Researcher: The target is a DUF2336 domain-containing protein from Alphaproteobacteria.

Target sequence: MRNRAGFNSQDWKVAYNQVKALSDRKQLDDRALIRFARFGYGHHTAAALTMLLRVGPEVFVKWLAMQDYVAITVALRALGIQPDLFEAMIASMPWRDLPSQADLQNVRRRFEALSKDEAVGIFELWRTHAFRRRLPNEDVVGAA

Starting minibinder: MTLREVMEELRSSSKEEAIRLAEEYADELADSGFFFGSSFGDVDDPVNQERYEAFTALIFFLYRIKRQ

Modeller: All structures and binding outcomes here are computed rather than measured.

Researcher: The first step mutates the binder's alanine 26 to threonine in helix 2 and glutamine 49 to tyrosine in helix 3. How does it fare?

Modeller: It is a poorer predicted binder than the start, which remains the running best. Ala26 lay against the target's His129, and Gln49 against its Met66. Larger side chains may crowd those spots, but the variant has no reliable pose to show it.

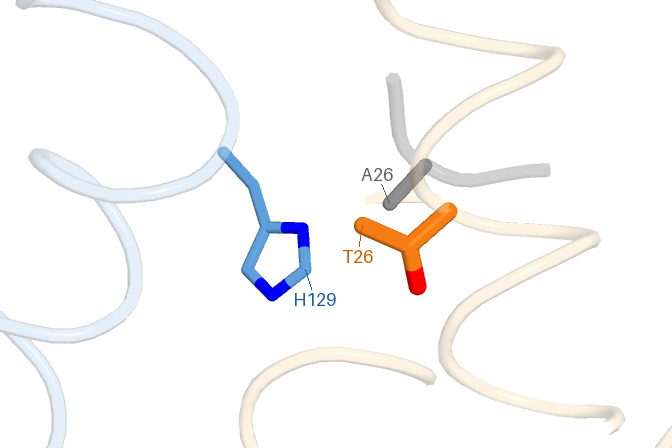
Alanine 26 to threonine beside His129, with the old side chain gray, the new one orange and target residues blue. Here and below, any dashes link polar atoms that lie close in one sampled model; the discussion ignores those that don't recur across predictions.

Researcher: What about aspartate 27 to glutamine and tyrosine 63 to methionine?

Modeller: That pair underperforms in silico and is dropped. Asp27, in helix 2, hydrogen-bonded to the target's His129, while Tyr63, in helix 3, covered its Glu118, Gly121, Ile122 and Leu125. The new binding mode is uncertain, and either change could be responsible.

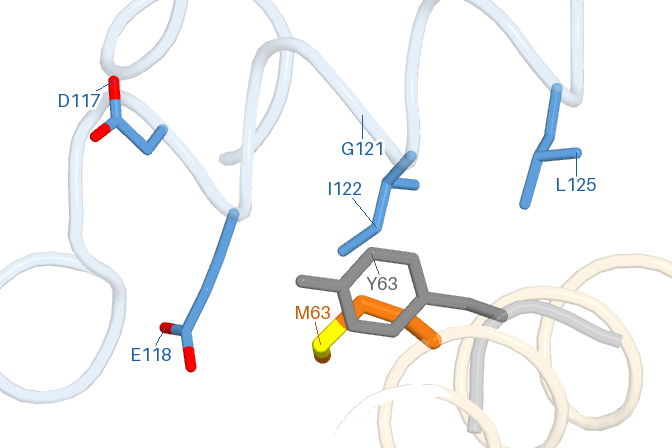
Tyrosine 63 to methionine near the target's Glu118, Gly121, Ile122 and Leu125.

Researcher: And valine 43 to isoleucine, in the loop, with tyrosine 52 to arginine in helix 3?

Modeller: The prediction is about level, so the start stays. Ile43 touches the target's Ala65 and Met66 as valine did. Arg52 keeps the tyrosine's packing and replaces its hydrogen bond to the target's Asp68 with a salt bridge, apparently an even trade.

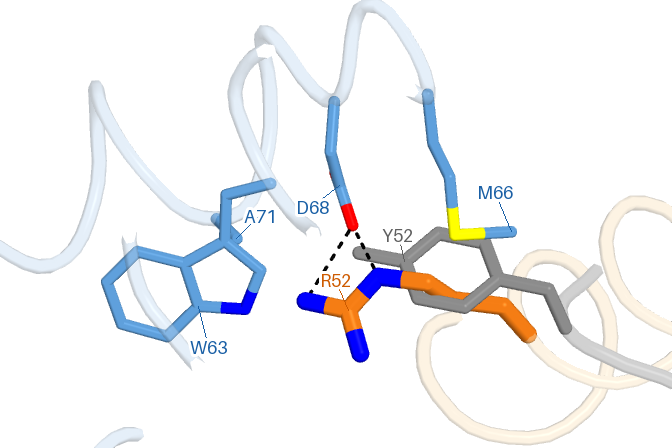
Tyrosine 52 to arginine among the target's Trp63, Met66, Asp68 and Ala71.

Researcher: Next come glycine 37 to aspartate and serine 39 to aspartate, both in the loop.

Modeller: These come out far ahead in the prediction and give a new running best. Direct contacts hardly explain it: Gly37 made a backbone hydrogen bond to the target's Lys62, Asp37 only grazes it, and position 39 has no stable partner either way. Elsewhere, the binder's Asp27 gains a salt bridge to Arg132. Extra negative charge may suit the nearby basic residues, or the loop may be better organized.

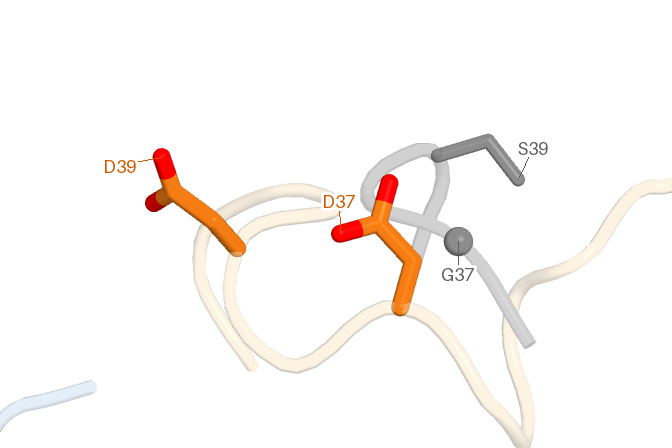
Glycine 37 to aspartate and serine 39 to aspartate, with no target residue close enough to draw.

Researcher: How about aspartate 31 to glutamate in helix 2 and serine 38 to proline in the loop?

Modeller: The calculation favors them, and both are kept. Asp31 already touched the target's Arg133, and the longer glutamate adds a salt bridge. Pro38 rests on the target's Glu58, which serine only brushed, and may stiffen the loop. Their contributions cannot be separated.

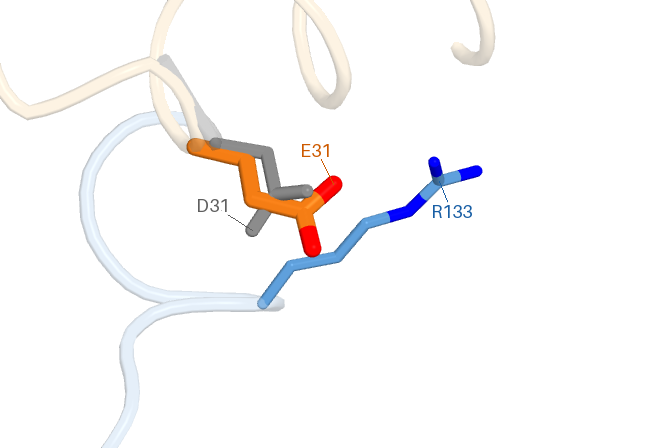
Aspartate 31 to glutamate beside the target's Arg133.

Researcher: What happens with phenylalanine 40 to glycine in the loop and phenylalanine 60 to tyrosine in helix 3?

Modeller: The variant scores below the running best and is set aside. Gly40 keeps the backbone hydrogen bond to the target's Lys62. Tyr60 holds on to the target's Ile122 but loses Val70. The binder's Tyr52 and Thr56 gain contact with Trp126, while its Asp27 loses a salt bridge to Arg133 and its Leu62 leaves His129. The cost may lie in this wider rearrangement.

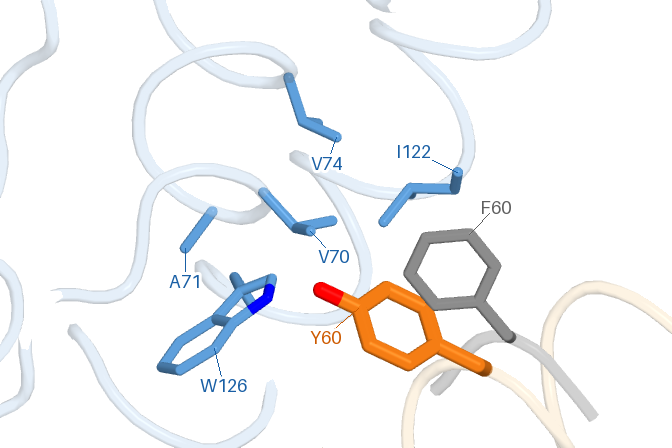
Phenylalanine 60 to tyrosine near the target's Val70, Ile122 and Trp126.

Researcher: Take glutamate 28 to tyrosine, aspartate 37 to isoleucine, aspartate 44 to glutamate and phenylalanine 60 to leucine.

Modeller: That set falls far behind in the prediction and is discarded. Glu28 only skimmed the target's Arg133. In the loop, Asp37's backbone bonded to Lys62 in the running best, and Asp44 paired with Arg96. Phe60 lay on Val70 and Ile122. Losing acidic groups and an aromatic ring could both hurt, but no dependable pose emerges.

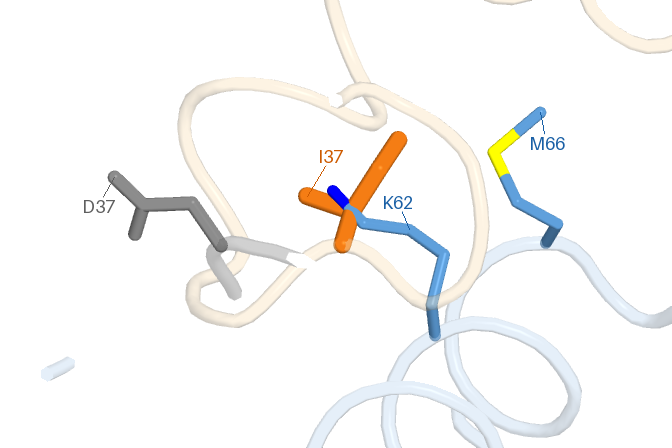
Aspartate 37 to isoleucine near the target's Lys62 and Met66, with the variant laid onto the earlier pose.

Researcher: And glutamate 23 to asparagine with phenylalanine 55 to asparagine?

Modeller: This is a much poorer predicted binder, with no settled pose, so neither is kept. Glu23, in helix 2, touched the target's His129, and Phe55, in helix 3, covered its Trp126, His129 and Ala130. A small polar amide probably cannot replace that ring, though the mutation at 23 may contribute.

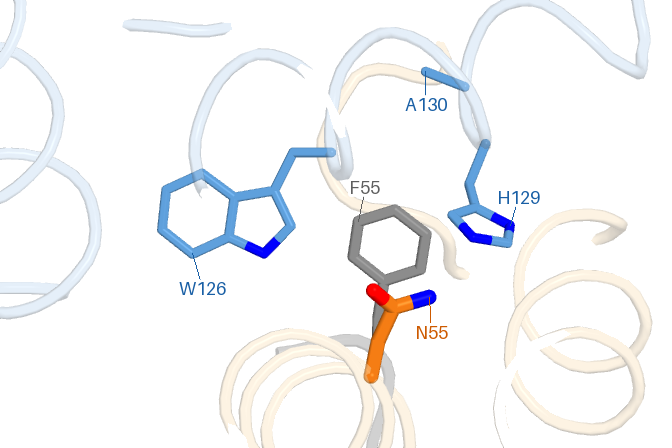
Phenylalanine 55 to asparagine by the target's Trp126, His129 and Ala130.

Researcher: Now phenylalanine 34 to methionine in the loop, with asparagine 48 to tyrosine, threonine 56 to asparagine and tyrosine 63 to alanine in helix 3?

Modeller: Together they outperform the running best in silico and replace it. Tyr48 reaches the target's Met66, where asparagine had no steady partner. Asn56 hydrogen-bonds to Trp126, whereas threonine only grazed Val70. Met34 gives up contacts with Lys62 and Met66, and Ala63 retains only Ile122, so a large ring at 63 is evidently not essential.

The binder's Phe36 also settles against the target's Lys62 and Trp63, and its Tyr52 hydrogen-bonds to Trp63, while Ala26 leaves His129 and Asp27 leaves Arg132. The gains seem to outweigh the losses, but no single mutation can be credited.

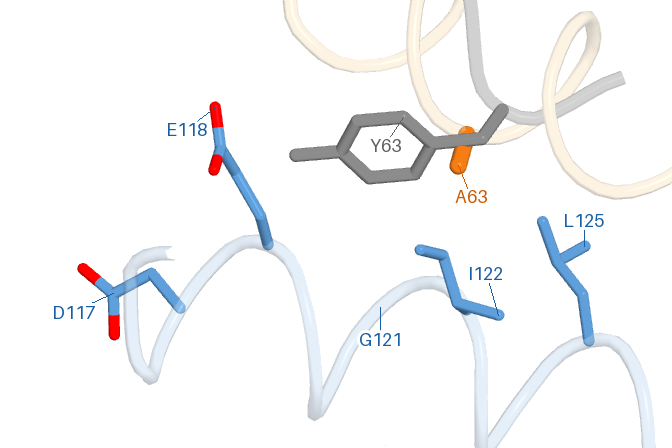
Tyrosine 63 to alanine near the target's Glu118, Gly121, Ile122 and Leu125.

Researcher: What do phenylalanine 40 to glycine and phenylalanine 60 to tyrosine do on this background?

Modeller: They score about the same as the running best, which stays. Gly40's backbone bond to the target's Lys62 fades to a light touch, but Tyr60 preserves the packing on Val70, Ile122 and Trp126. The pair's effect appears to depend on its surroundings.

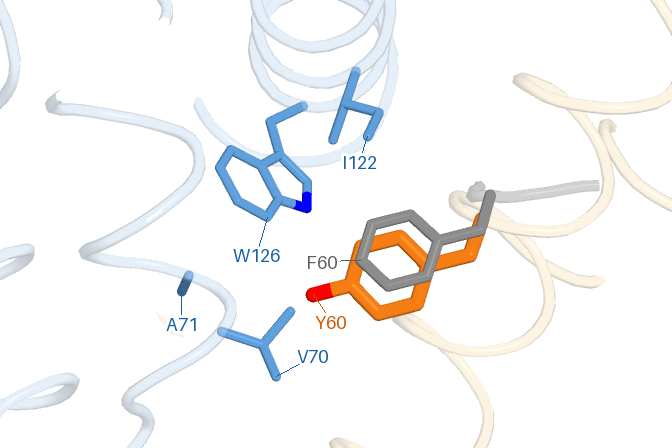
Phenylalanine 60 to tyrosine among the target's Val70, Ala71, Ile122 and Trp126.

Researcher: Consider proline 38 to glutamate, tyrosine 52 to isoleucine, isoleucine 59 to tryptophan and lysine 66 to isoleucine.

Modeller: The calculation strongly disfavors them, and they are dropped without a trustworthy pose. Pro38 lay on the target's Glu58, which could repel a glutamate. Isoleucine cannot make Tyr52's hydrogen bonds to Trp63 and Asp68. Tryptophan may overfill Ile59's place against Leu125, Trp126 and His129. The binder's Lys66 hardly reached Leu125.

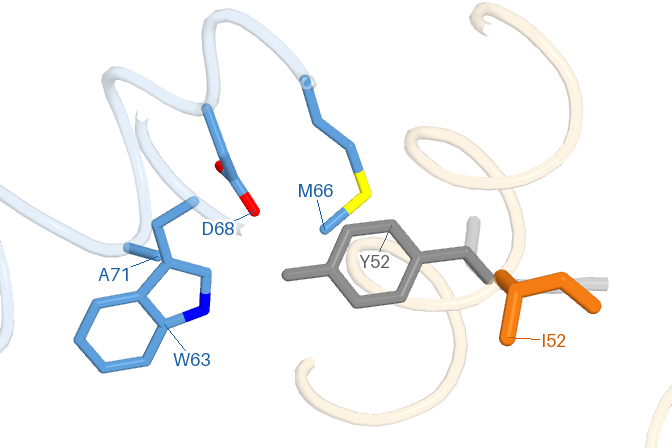
Tyrosine 52 to isoleucine near the target's Trp63, Met66 and Asp68, with the variant laid onto the earlier pose.

Researcher: And methionine 34 to tyrosine with phenylalanine 40 to glycine?

Modeller: The prediction hardly moves, so neither is adopted. Met34 had no lasting contact, and Tyr34 only brushes the target's Lys62. Gly40 keeps the bond to Lys62, which uses the backbone and needs no ring.

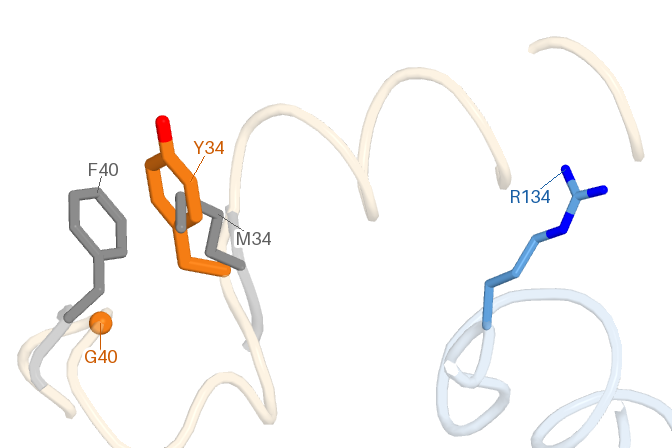
Methionine 34 to tyrosine and phenylalanine 40 to glycine, with the target's Arg134.

Researcher: Within helix 3, what of tyrosine 48 to methionine, tyrosine 52 to glutamine, isoleucine 59 to methionine and phenylalanine 60 to histidine?

Modeller: They score far below the running best and are rejected. Both tyrosines lay on the target's Met66, with Tyr52 also bonding to Trp63 and Asp68, while Ile59 and Phe60 flanked its Trp126. More flexible or polar replacements probably fit this largely hydrophobic surface less well, although the pose is too uncertain to tell.

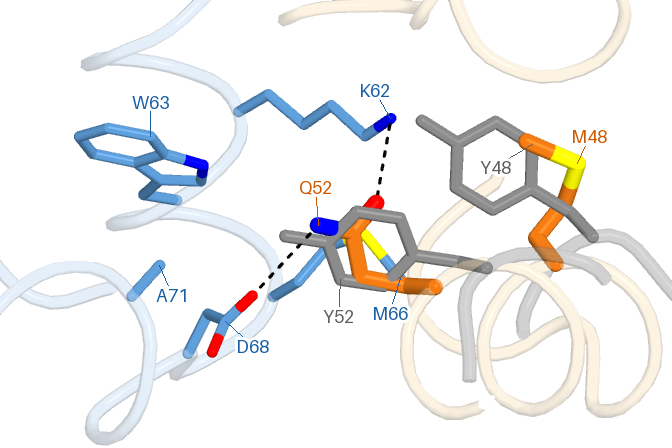
Tyrosine 52 to glutamine and tyrosine 48 to methionine near the target's Trp63, Met66 and Asp68.

Researcher: How does valine 43 to isoleucine fare alongside asparagine 56 to lysine?

Modeller: It underperforms heavily in silico, and the running best stands. Ile43 keeps the contacts with the target's Ala65 and Met66. Lys56 trades the hydrogen bond to Trp126 for a salt bridge to Asp68, while the binder's Phe36 loses Lys62 and its Leu62 loses Leu125. Since Ile43 appeared earlier in a neutral pair, lysine is the likelier cause, perhaps too long and charged for this spot.

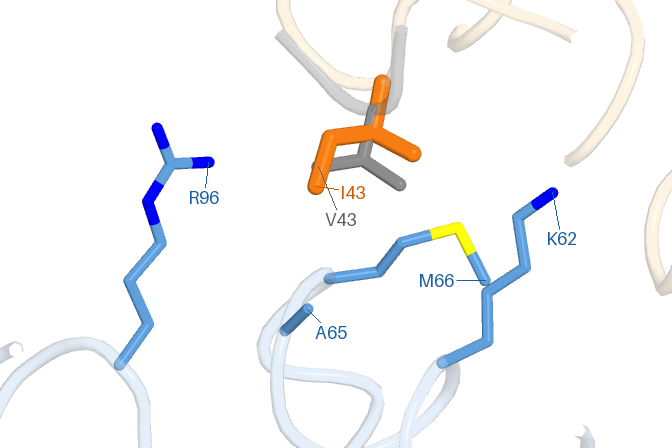
Valine 43 to isoleucine near the target's Lys62, Ala65, Met66 and Arg96.

Researcher: Then glutamate 31 to phenylalanine, phenylalanine 36 to aspartate, tyrosine 48 to leucine and arginine 67 to glutamate?

Modeller: This variant comes out far behind in the prediction and is not kept. Phe36 nestled among the target's Val59, Lys62, Trp63, Ala130 and Phe131. Asp36 instead pairs with Arg134 but sits near the like-charged Glu58. Glu67 similarly faces the target's Glu118, which arginine packed against, and Leu48 loses Met66. Phe31 touches Arg133, where Glu31 no longer had a steady contact.

The pose shifts, and the binder's Asp37, Phe40 and Tyr52 lose hydrogen bonds. Repulsion and lost packing plausibly outweigh the new contacts.

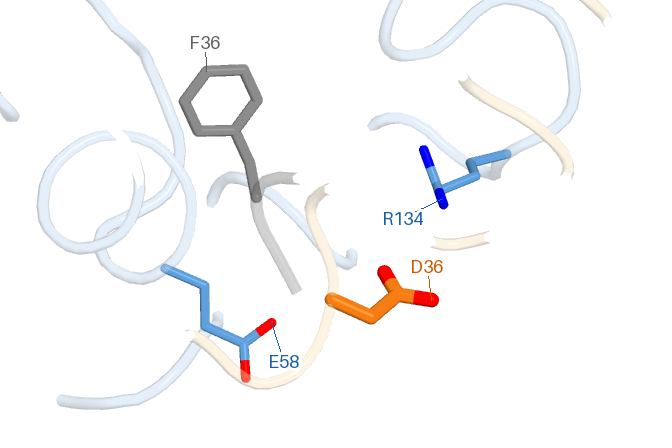
Phenylalanine 36 to aspartate near the target's Glu58 and Arg134, with the old binder laid onto the new pose.

Researcher: What about aspartate 42 to asparagine in the loop and lysine 66 to leucine in helix 3?

Modeller: The calculation shows no real preference, so the running best is unchanged. Position 42 has no stable partner either way. Leu66 packs against the target's Leu125, which lysine only skimmed, but this peripheral contact seems to add little.

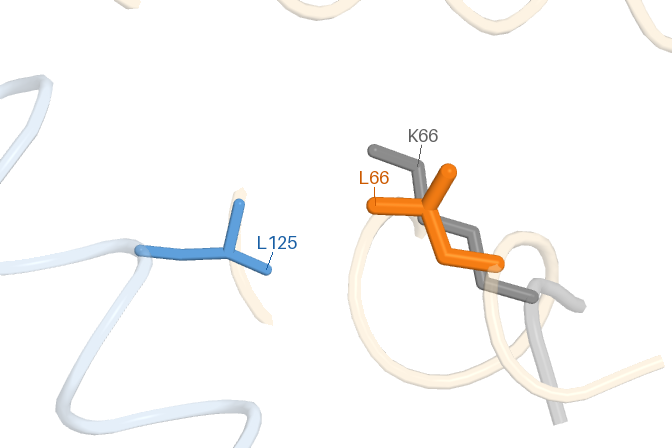
Lysine 66 to leucine beside the target's Leu125.

Researcher: And aspartate 27 to asparagine with alanine 30 to isoleucine, in helix 2?

Modeller: The result is a far poorer predicted binder and is dropped. Asn27 still hydrogen-bonds to the target's His129 but carries no charge. Ile30 presses on Ala130, where alanine only grazed His129 and Arg133, and the binder's Leu62 loses Leu125. Lost charge near the target's arginines or added bulk could be responsible, though the contacts change little for so large a drop.

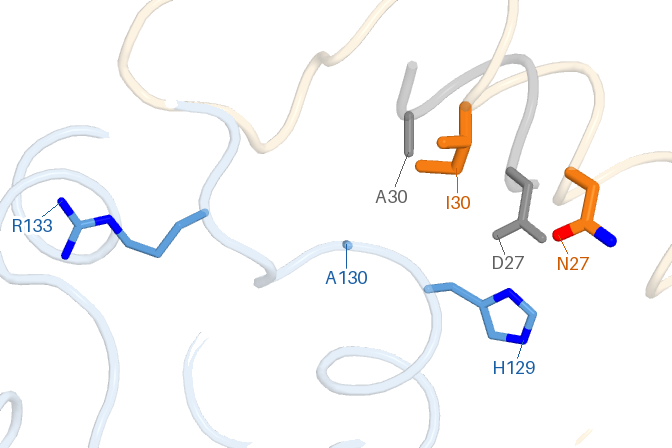
Alanine 30 to isoleucine and aspartate 27 to asparagine near the target's His129, Ala130 and Arg133.

Researcher: How about arginine 20 to alanine in helix 2 with methionine 34 to tyrosine?

Modeller: It ties roughly with the running best in silico and is not adopted. Position 20 makes no steady contact as either residue. Tyr34 again only brushes the target's Lys62, and a new backbone bond from the binder's Gly41 to that lysine brings no evident gain.

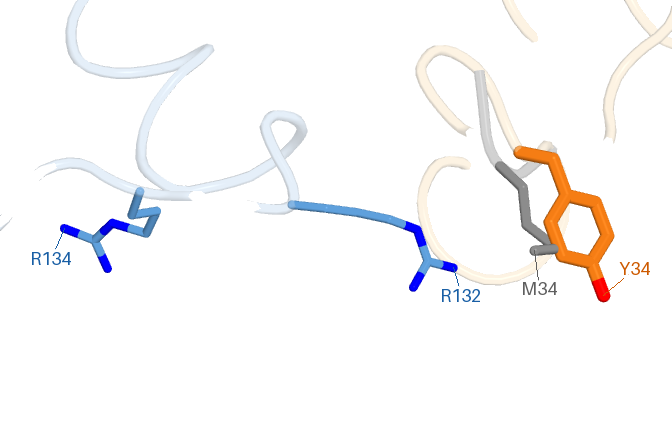
Methionine 34 to tyrosine with the target's Arg132 and Arg134.

Researcher: Which design is best overall?

Modeller: The one from step nine, a far better predicted binder than the start, with a confidently modelled interface. It carries Glu31, Met34, Asp37, Pro38, Asp39, Tyr48, Asn56 and Ala63.

Final sequence: MTLREVMEELRSSSKEEAIRLAEEYADELAESGMFFDPDFGDVDDPVYQERYEAFNALIFFLARIKRQ

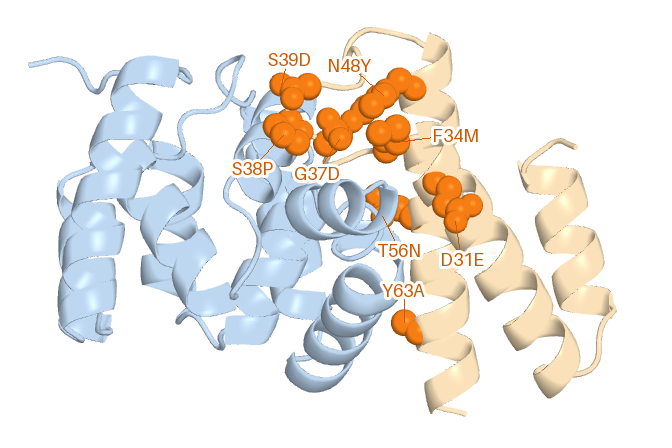
The final complex, with the target pale blue, the binder pale orange and side chains that differ from the start as orange spheres.

Researcher: What does this target want from a binder?

Modeller: The predictions favor a hydrophobic core with polar anchors, though mutations came in groups, so individual preferences are inferred. In binder helix 3, Phe55, Ile59 and Phe60 cover the target's Val70 and its Ile122 to Ala130 stretch. Tyr48 and Tyr52 lie on Met66, with Tyr52 bonding to Trp63 and Asp68, and a compact Asn56 bonds to Trp126. Position 63 can be small.

In the binder's loop, the predictions favor aromatic Phe36, Pro38 between aspartates 37 and 39, backbone bonds to the target's Lys62, and Asp44 paired with Arg96. In helix 2, they favor Asp27 at the target's His129 and a small residue at 30.

They disfavor combinations that strip the core's rings, add bulk at 30 or 59, put lysine at 56, or bring acidic side chains against the target's Glu58 or Glu118. A new salt bridge does not reliably make up for lost packing.